# Substitutions in a nanobody against a Mesoplasma florum TIR domain-containing protein

The target, a TIR domain-containing protein from Mesoplasma florum (possibly one domain of it): MAKNIFISYVHKMNEIDKNKLSNILKLLEYNDCSVKKGEIKEKINDKKIFKEIKINYLSKADITIVLLDQHTMHRKHVDWEIKHSLKLLKKEKLEKIIFLFLKDYSNNNLFSEENCGKRISRIFNNNLASFDYFDNVIKDNKLIDILIKYSFNQNSKNFKGVMYKKLKQNLDCKICEKIN

The starting binder, a 125-residue nanobody: QVQLVESGGGSVQAGGSLRLSCAASGRTVSDFAMAWFRQAPGKERENVAVILRIGNQTYYAESVKGRFTISRDNAKNTVYLQMNSLKPEDTAVYYCAAAEKDSGASFYPRQYDYWGQGTQVTVSS

Backbone model:
Amino acid sequence: MAKNIFISYVHKMNEIDKNKLSNILKLLEYNDCSVKKGEIKEKINDKKIFKEIKINYLSKADITIVLLDQHTMHRKHVDWEIKHSLKLLKKEKLEKIIFLFLKDYSNNNLFSEENCGKRISRIFNNNLASFDYFDNVIKDNKLIDILIKYSFNQNSKNFKGVMYKKLKQNLDCKICEKIN
Amino acid sequence: QVQLVESGGGSVQAGGSLRLSCAASGRTVSDFAMAWFRQAPGKERENVAVILRIGNQTYYAESVKGRFTISRDNAKNTVYLQMNSLKPEDTAVYYCAAAEKDSGASFYPRQYDYWGQGTQVTVSS
């Protein structure tokens, strides 16, 4: 059976990147179980949307892939999907979480709160996820297959400090404000 | 663009220690994720230890955890593998490798851009 992959991303910013990854996953015979355009009615409230995402999308995922840039940590719906994926990981209902960095950061502290936000930084510090760069996956499609199939997970699952309350609203950011 | 030369291999009795060195030239070891791999006769090359470029975070194969330590000395442009409590199962050719970027797949050989030629470690019972 093909593995189900849920892609978490900032919809208004990273749709093109998500579509590139989805096409690669399909060529590798993985099932993209992410929300497709138009599948959830616009203008219903955020909590009802997320409940539908949890029940009908995240619950089916074997793997969560997060497309990560400096704005990802500002977006409540991405934070909610990550936190729920951690819950599923803790319950052993999700195999792994993979972060793909969308930008090539020059700073030496890639996993810092400044680069990834508090929850994601702690996920990396606790060895709860794997990572690579999006551009590497685009250049060599077999890389994502390796990341999915072969666990770096050392069977040491430390969830200390990662399960704190989810964002109630988007964080302030000049660039995020402009993509409304 | 970087050349890697391993040294420090040899024969040792079980329970002994060896320290492998991987001297780099052309570029500095701090620019790379660095790793040690090993290959026993008739087996595939397997990761032993990794030290990431970012944060100097280290990872070890389960079979060597607690016995081996990877480290980096930027002043000598050298990466080390300290091997303690050696077992006959540790007998292999040990390779140093360097990768341009950190990767979640750093335990796979294909992620590495540059390789040394290897040094033999033999552990007798």

The site centered on a target strand running from S130 to Y133, together with a helix carrying L143 and I146 and a loop carrying Y150 and F152. The binder's CDR3 made most of the starting contacts. It lay against the strand, set aromatic rings on the helix and loop, and formed salt bridges with target D104 and D140. From CDR2, I54 rested on target L110 and Y59 on target F152.

All structures and effects on binding described here were computed, and none has been tested by experiment. Each candidate was built on the incumbent, the best design up to that point, and compared with it. Numbering is sequential along each chain and follows no antibody scheme.

## Candidate 1: D102L and F107E

In CDR3, D102 had lain against target F131, and F107 against target Y150 and F152. Replacing them with leucine and glutamate gave a predicted loss, so the starting design stayed. The candidate could not be placed reliably on the target. A carboxylate is a poor substitute for a ring among aromatic neighbors, but either substitution could have been responsible.

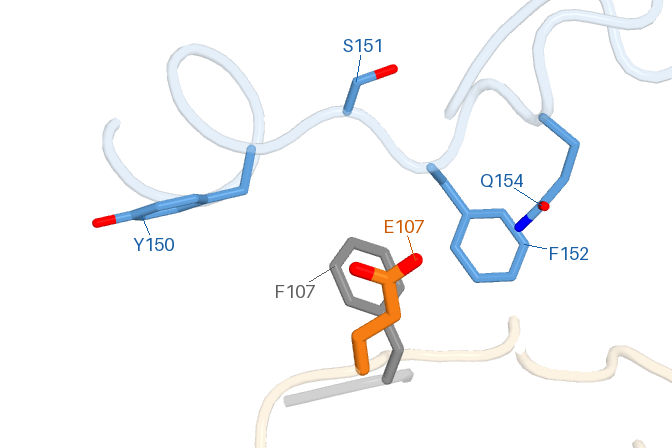
F107E near target Y150 and F152, with the variant laid onto the earlier pose; the old side chain is gray, the new one orange and target residues blue. Throughout, dashed lines are the polar contacts of just the one model drawn; the description keeps to bonds found in a majority of the models.

## Candidate 2: D102F

This time the aspartate beside target F131 was changed alone, to phenylalanine. Predicted binding was weaker, and the substitution was dropped. No dependable pose emerged. Although pairing two aromatic rings can be favorable, this position may have lacked room for one or needed a polar group.

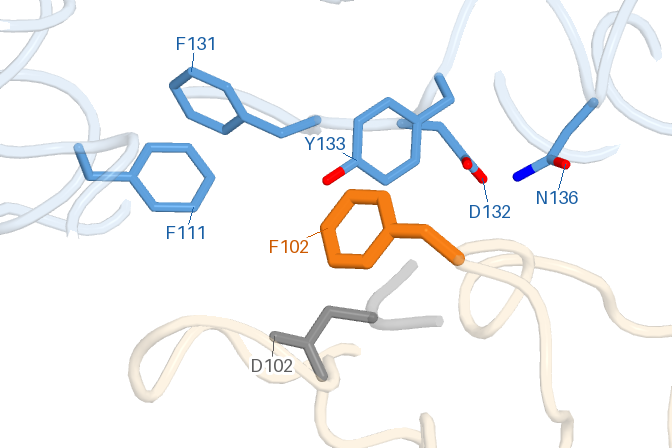
D102F with target F111, F131, D132 and Y133.

## Candidate 3: G104Y

Binder G104, in CDR3, had hydrogen-bonded backbone to backbone with target F131. The tyrosine variant was expected to be a weaker binder and was set aside. Its placement was uncertain, but backbone pairing holds two chains close, and a large ring probably did not fit there.

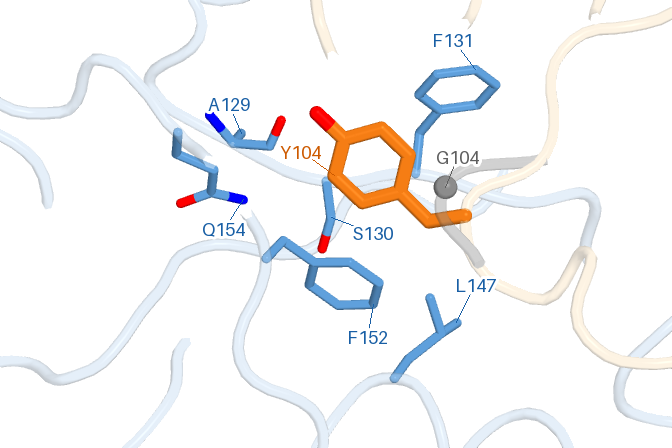
G104Y with target S130, F131, L147 and F152.

## Candidate 4: K101F

CDR3 residue K101 had formed a salt bridge with target D104 while leaning on target Y133. Phenylalanine brought a predicted loss and was not kept. The model gave no trustworthy arrangement of the complex. A ring might replace the lysine's nonpolar contact with Y133, but it could not supply the charge, which was the likely cost.

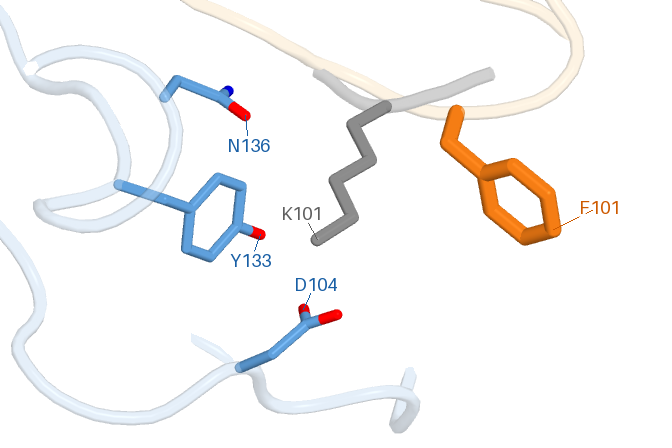
K101F with target D104, Y133 and N136.

## Candidate 5: G104I and F107H

Isoleucine replaced the binder glycine paired with target F131, and histidine replaced the binder phenylalanine resting on target Y150 and F152. Together they weakened predicted binding, leaving the incumbent in place. The pose was unresolved. Branched bulk against the strand and a smaller, more polar ring against the loop were both plausible liabilities, and their effects could not be separated.

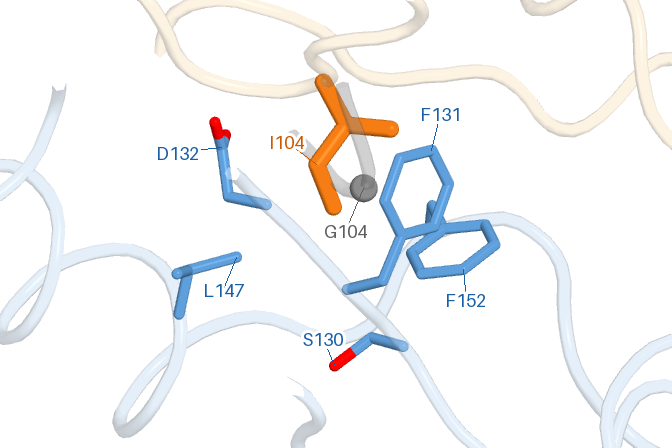
G104I with target S130, F131, D132 and L147.

## Candidate 6: A105N

A105 in CDR3 had only grazed target L143, I146 and L147. With asparagine there, predicted binding was weaker and the candidate was discarded. No reliable contacts could be read from it. The amide may have been too large for the space beside the helix.

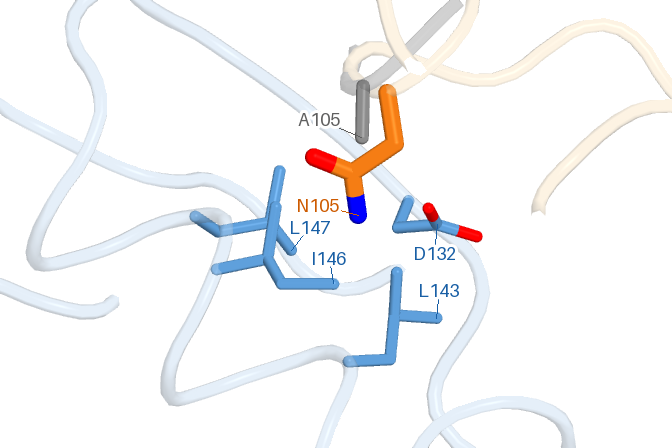
A105N near target D132, L143, I146 and L147, with the variant laid onto the earlier pose.

## Candidate 7: G104R

Arginine took the place of binder G104, the backbone partner of target F131. The result was a predicted loss, and the starting design remained the incumbent. Again the binding geometry was uncertain. Since aromatic, branched and now long charged residues had fared alike here, excess size seemed the simplest explanation.

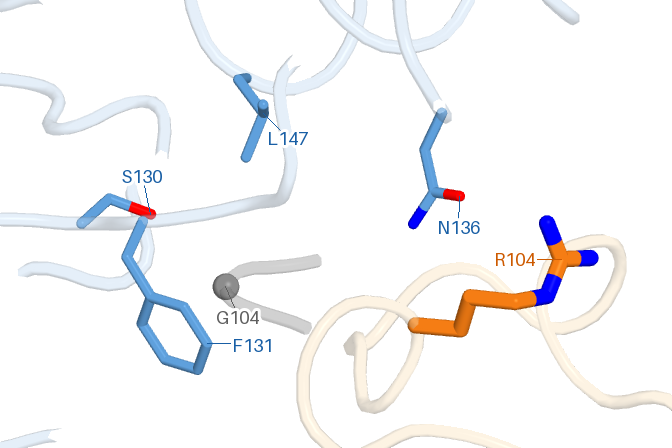
G104R near target S130, F131 and L147, with the variant laid onto the earlier pose.

## Candidate 8: R110F

Binder R110, in CDR3, had made a salt bridge with target D140. The phenylalanine version was expected to be a weaker binder and was not carried forward. It had no well-defined pose. As with K101F, removing a positive charge opposite an aspartate probably cost more than a ring could recover.

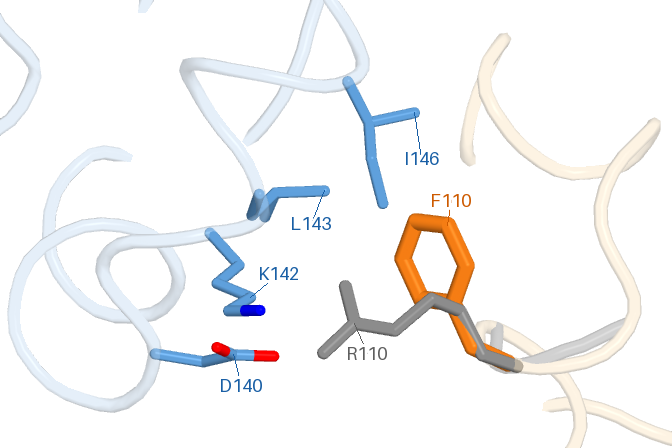
R110F near target D140, K142, L143 and I146, with the variant laid onto the earlier pose.

## Candidate 9: Y59L

In CDR2, Y59 had rested on target F152. Leucine left predicted binding essentially unchanged, so the incumbent kept its tyrosine. L59 still touched F152, and binder A105 gained contact with target L147. Nonpolar surface appeared to be enough at this position, with no evident need for the ring or hydroxyl.

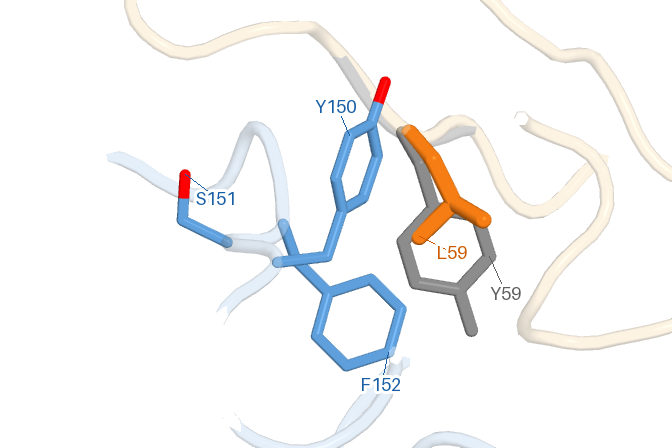
Y59L near target Y150, S151 and F152, with the old binder laid onto the new pose.

## Candidate 10: G104S

Serine was introduced at binder G104, whose contact had been its backbone hydrogen bond with target F131. This produced a large predicted gain, and the candidate became the incumbent.

S104 preserved the backbone pairing, added a side-chain hydrogen bond to the F131 backbone, and nestled against target S130 and F131. The pose shifted, with binder A105 settling on target L147 and binder Q111 hydrogen-bonding to target D132. Serine was probably small enough to fit where the larger residues had not, while its hydroxyl reinforced the pairing with the strand.

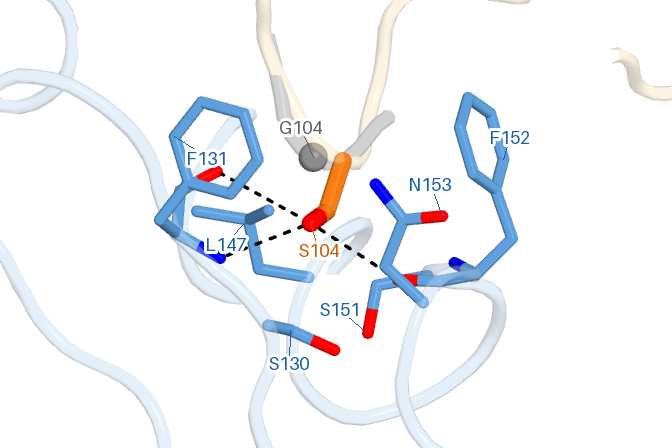
G104S with target S130, F131, L147 and F152.

## Candidate 11: S103N

The neighboring CDR3 residue, S103, had hydrogen-bonded to target D132. Changing it to asparagine made predicted binding much weaker, and serine was retained. N103 touched D132 without the hydrogen bond, and binder D102 lost contact with target F131. The longer side chain, though still polar, apparently could not reproduce the serine's geometry and may have disturbed the loop.

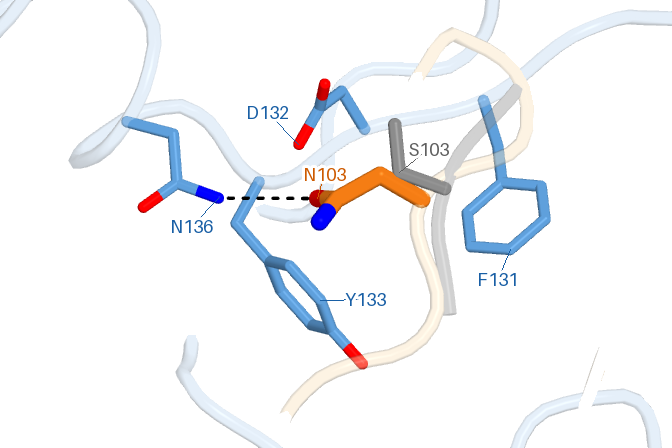
S103N with target F131, D132, Y133 and N136.

## Candidate 12: D102V and F107Y

In the incumbent, binder D102 touched target F131, and binder F107 lay against target I146, Y150 and F152. Valine and tyrosine at these positions caused a large predicted loss, and neither was adopted. Both new residues kept those partners, but binder I54 came away from target L110 and F111. The local contacts did not explain the outcome. A small displacement passed on to CDR2 was possible, though it could not be assigned to either substitution.

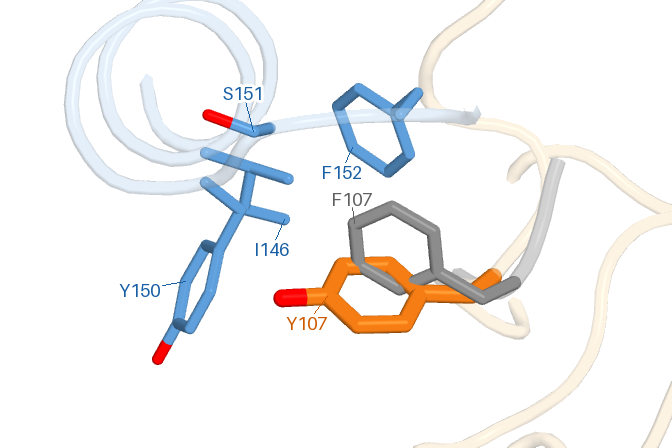
F107Y with target I146, Y150, S151 and F152.

## Candidate 13: R53D and K101P

R53 in CDR2 had hydrogen-bonded to target N108, while K101 in CDR3 paired with target D104 and touched Y133. With aspartate and proline in their places, the candidate was expected to be a far weaker binder and was rejected. No credible pose was found. Proline removed the salt-bridging charge and constrained the backbone, which could have been enough, but the aspartate's share was unknown.

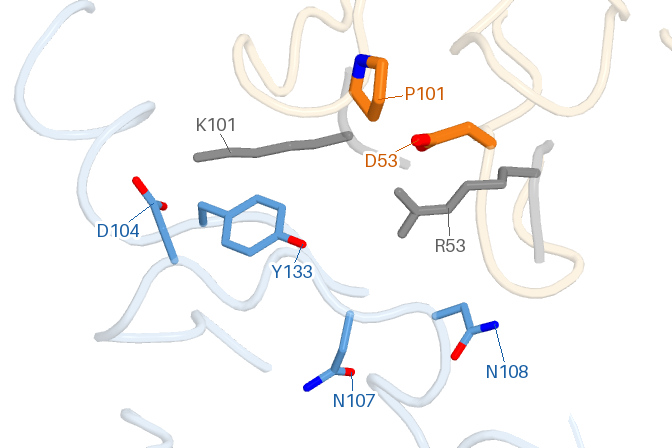
K101P and R53D with target D104, N107, N108 and Y133.

## Candidate 14: R53V

Binder R53, the hydrogen-bond partner of target N108, was changed alone to valine. Predicted binding was much stronger, and the new incumbent carried R53V alongside G104S.

V53 sat against target N107 and N108. Binder D102 also reached target N107, touching it and forming a hydrogen bond through its own backbone. The compact side chain may have let both loops approach this helix more closely, outweighing the loss of the arginine's hydrogen bond.

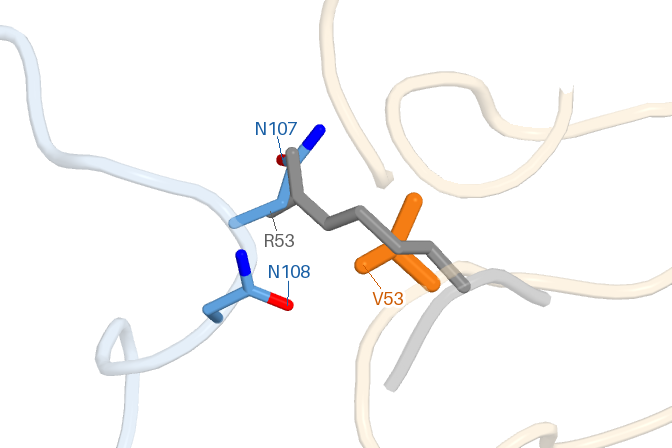
R53V with target N107 and N108.

## Candidate 15: L52F

L52 in CDR2 had been in contact with target F152. Enlarging it to phenylalanine led to a large predicted loss, so leucine stayed. F52 reached both target F131 and F152, binder I54 gained target N107, and binder Y108 gained target K142 and L143. However, the backbone hydrogen bond from framework residue Y60 to target Q154 disappeared. The ring may have wedged the binder out of its preferred seating, in which case the added contacts were no sign of a better fit.

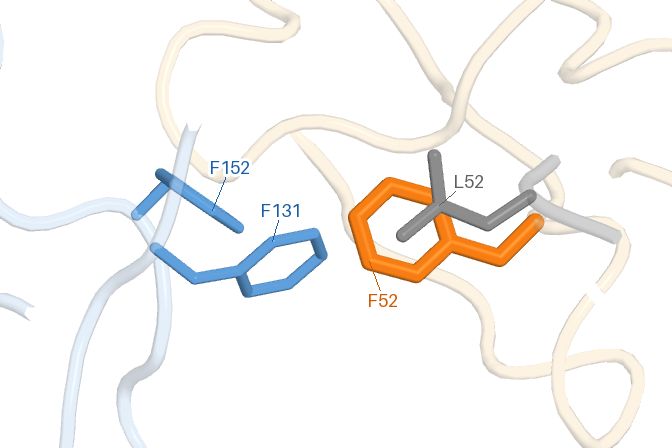
L52F with target F131 and F152.

## Candidate 16: D102W

By this point binder D102 touched target N107 and F131, and its backbone hydrogen-bonded to N107. Tryptophan made predicted binding far weaker and was not retained. The complex could not be modeled with confidence. The indole probably crowded the space between those target residues. Every replacement tried here had been hydrophobic, however, so loss of the carboxylate may also have mattered.

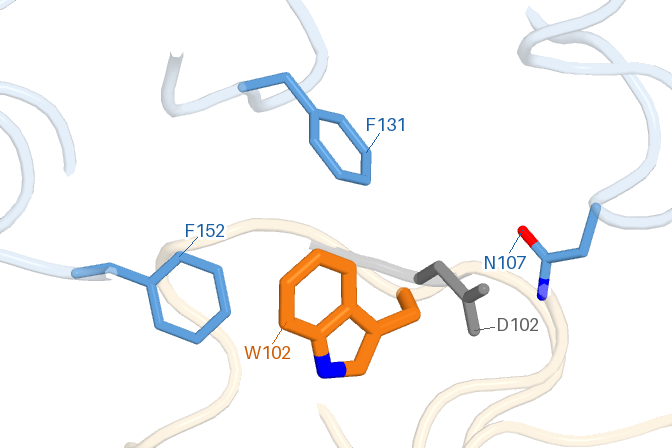
D102W with target N107, F131 and F152.

## Candidate 17: S103F

Phenylalanine replaced binder S103, which still hydrogen-bonded to target D132. A large predicted loss followed, and the incumbent was unchanged. F103 lay against target Y133 instead, and the pose moved. Binder V53 lost target N107, while binder Y59 and Y60 lost target Q154. Taken with S103N, this suggested that the position needed a small residue that left a hydrogen bond to D132 possible.

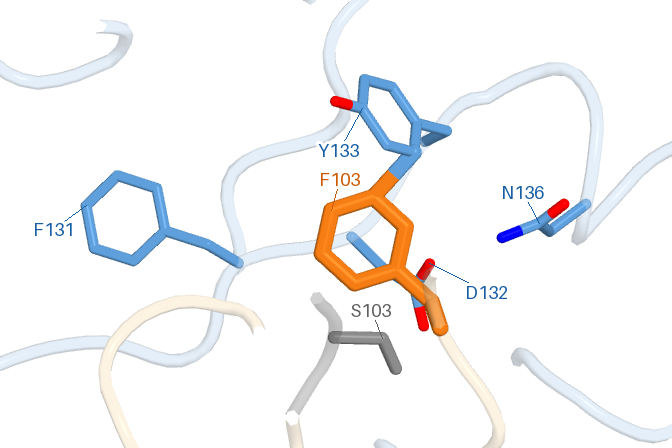
S103F with target F131, D132, Y133 and N136.

## Candidate 18: Q57R and A105S

Q57 in CDR2 had touched target F152, and A105 in CDR3 had touched target L147. Arginine and serine at these positions gave a predicted gain, and both passed into the new incumbent.

R57 lay against target F124 and hydrogen-bonded to its backbone and to target N127. S105 took over the hydrogen bond to target D132 from binder S103, which remained in contact with that aspartate. Binder Y108 gained packing against target L143 and lost it against D140. Arginine's reach and serine's compact hydroxyl could each have helped, but neither was tested alone.

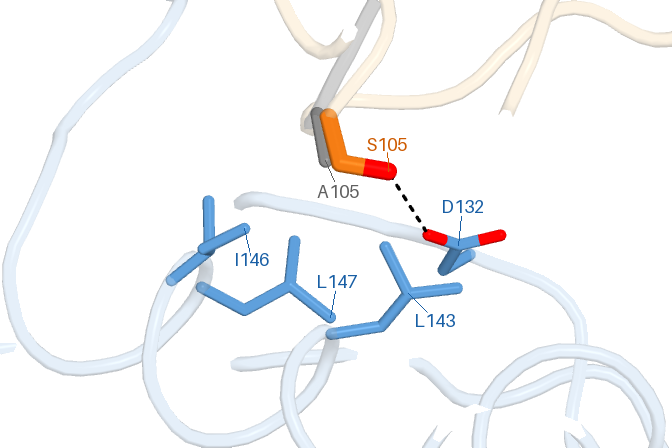
A105S with target D132, L143, I146 and L147.

## The best design and what the target favors

Candidate 18 was the best overall, combining R53V, Q57R, G104S and A105S. Its interface was modeled with confidence, and it was expected to be a much stronger binder than the starting design.

Its sequence: QVQLVESGGGSVQAGGSLRLSCAASGRTVSDFAMAWFRQAPGKERENVAVILVIGNRTYYAESVKGRFTISRDNAKNTVYLQMNSLKPEDTAVYYCAAAEKDSSSSFYPRQYDYWGQGTQVTVSS

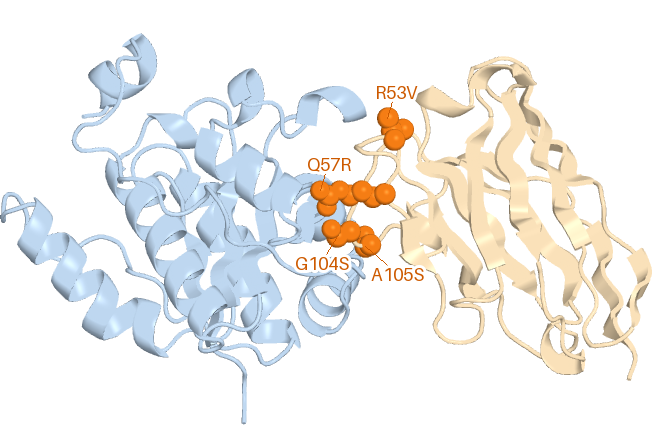
The whole final complex, with the target pale blue, the binder pale orange and side chains that differ from the start shown as orange spheres.

The predictions favored small hydroxyl-bearing residues along the target's S130–Y133 strand. Serine at binder position 104 reinforced the pairing with target F131, and serine at 103 or 105 supplied a hydrogen bond to target D132. They also favored keeping binder K101 and R110 opposite target D104 and D140, and keeping binder D102 beside target N107 and F131.

Around target F152, the preferred surface was nonpolar and of the right size: leucine at binder position 52, and tyrosine or leucine at 59. Binder F107 remained the best option seen against target I146, Y150 and F152, although it was only varied alongside other substitutions. In CDR2, compact valine at 53 suited target N107, and arginine at 57 reached target F124 and N127, with its individual benefit unresolved.

The predictions argued against bulky side chains anywhere from binder position 102 to 105, a ring in place of binder L52, and trading either salt bridge for hydrophobic contact. Despite the aromatic residues on this target surface, no candidate that introduced a ring improved predicted binding.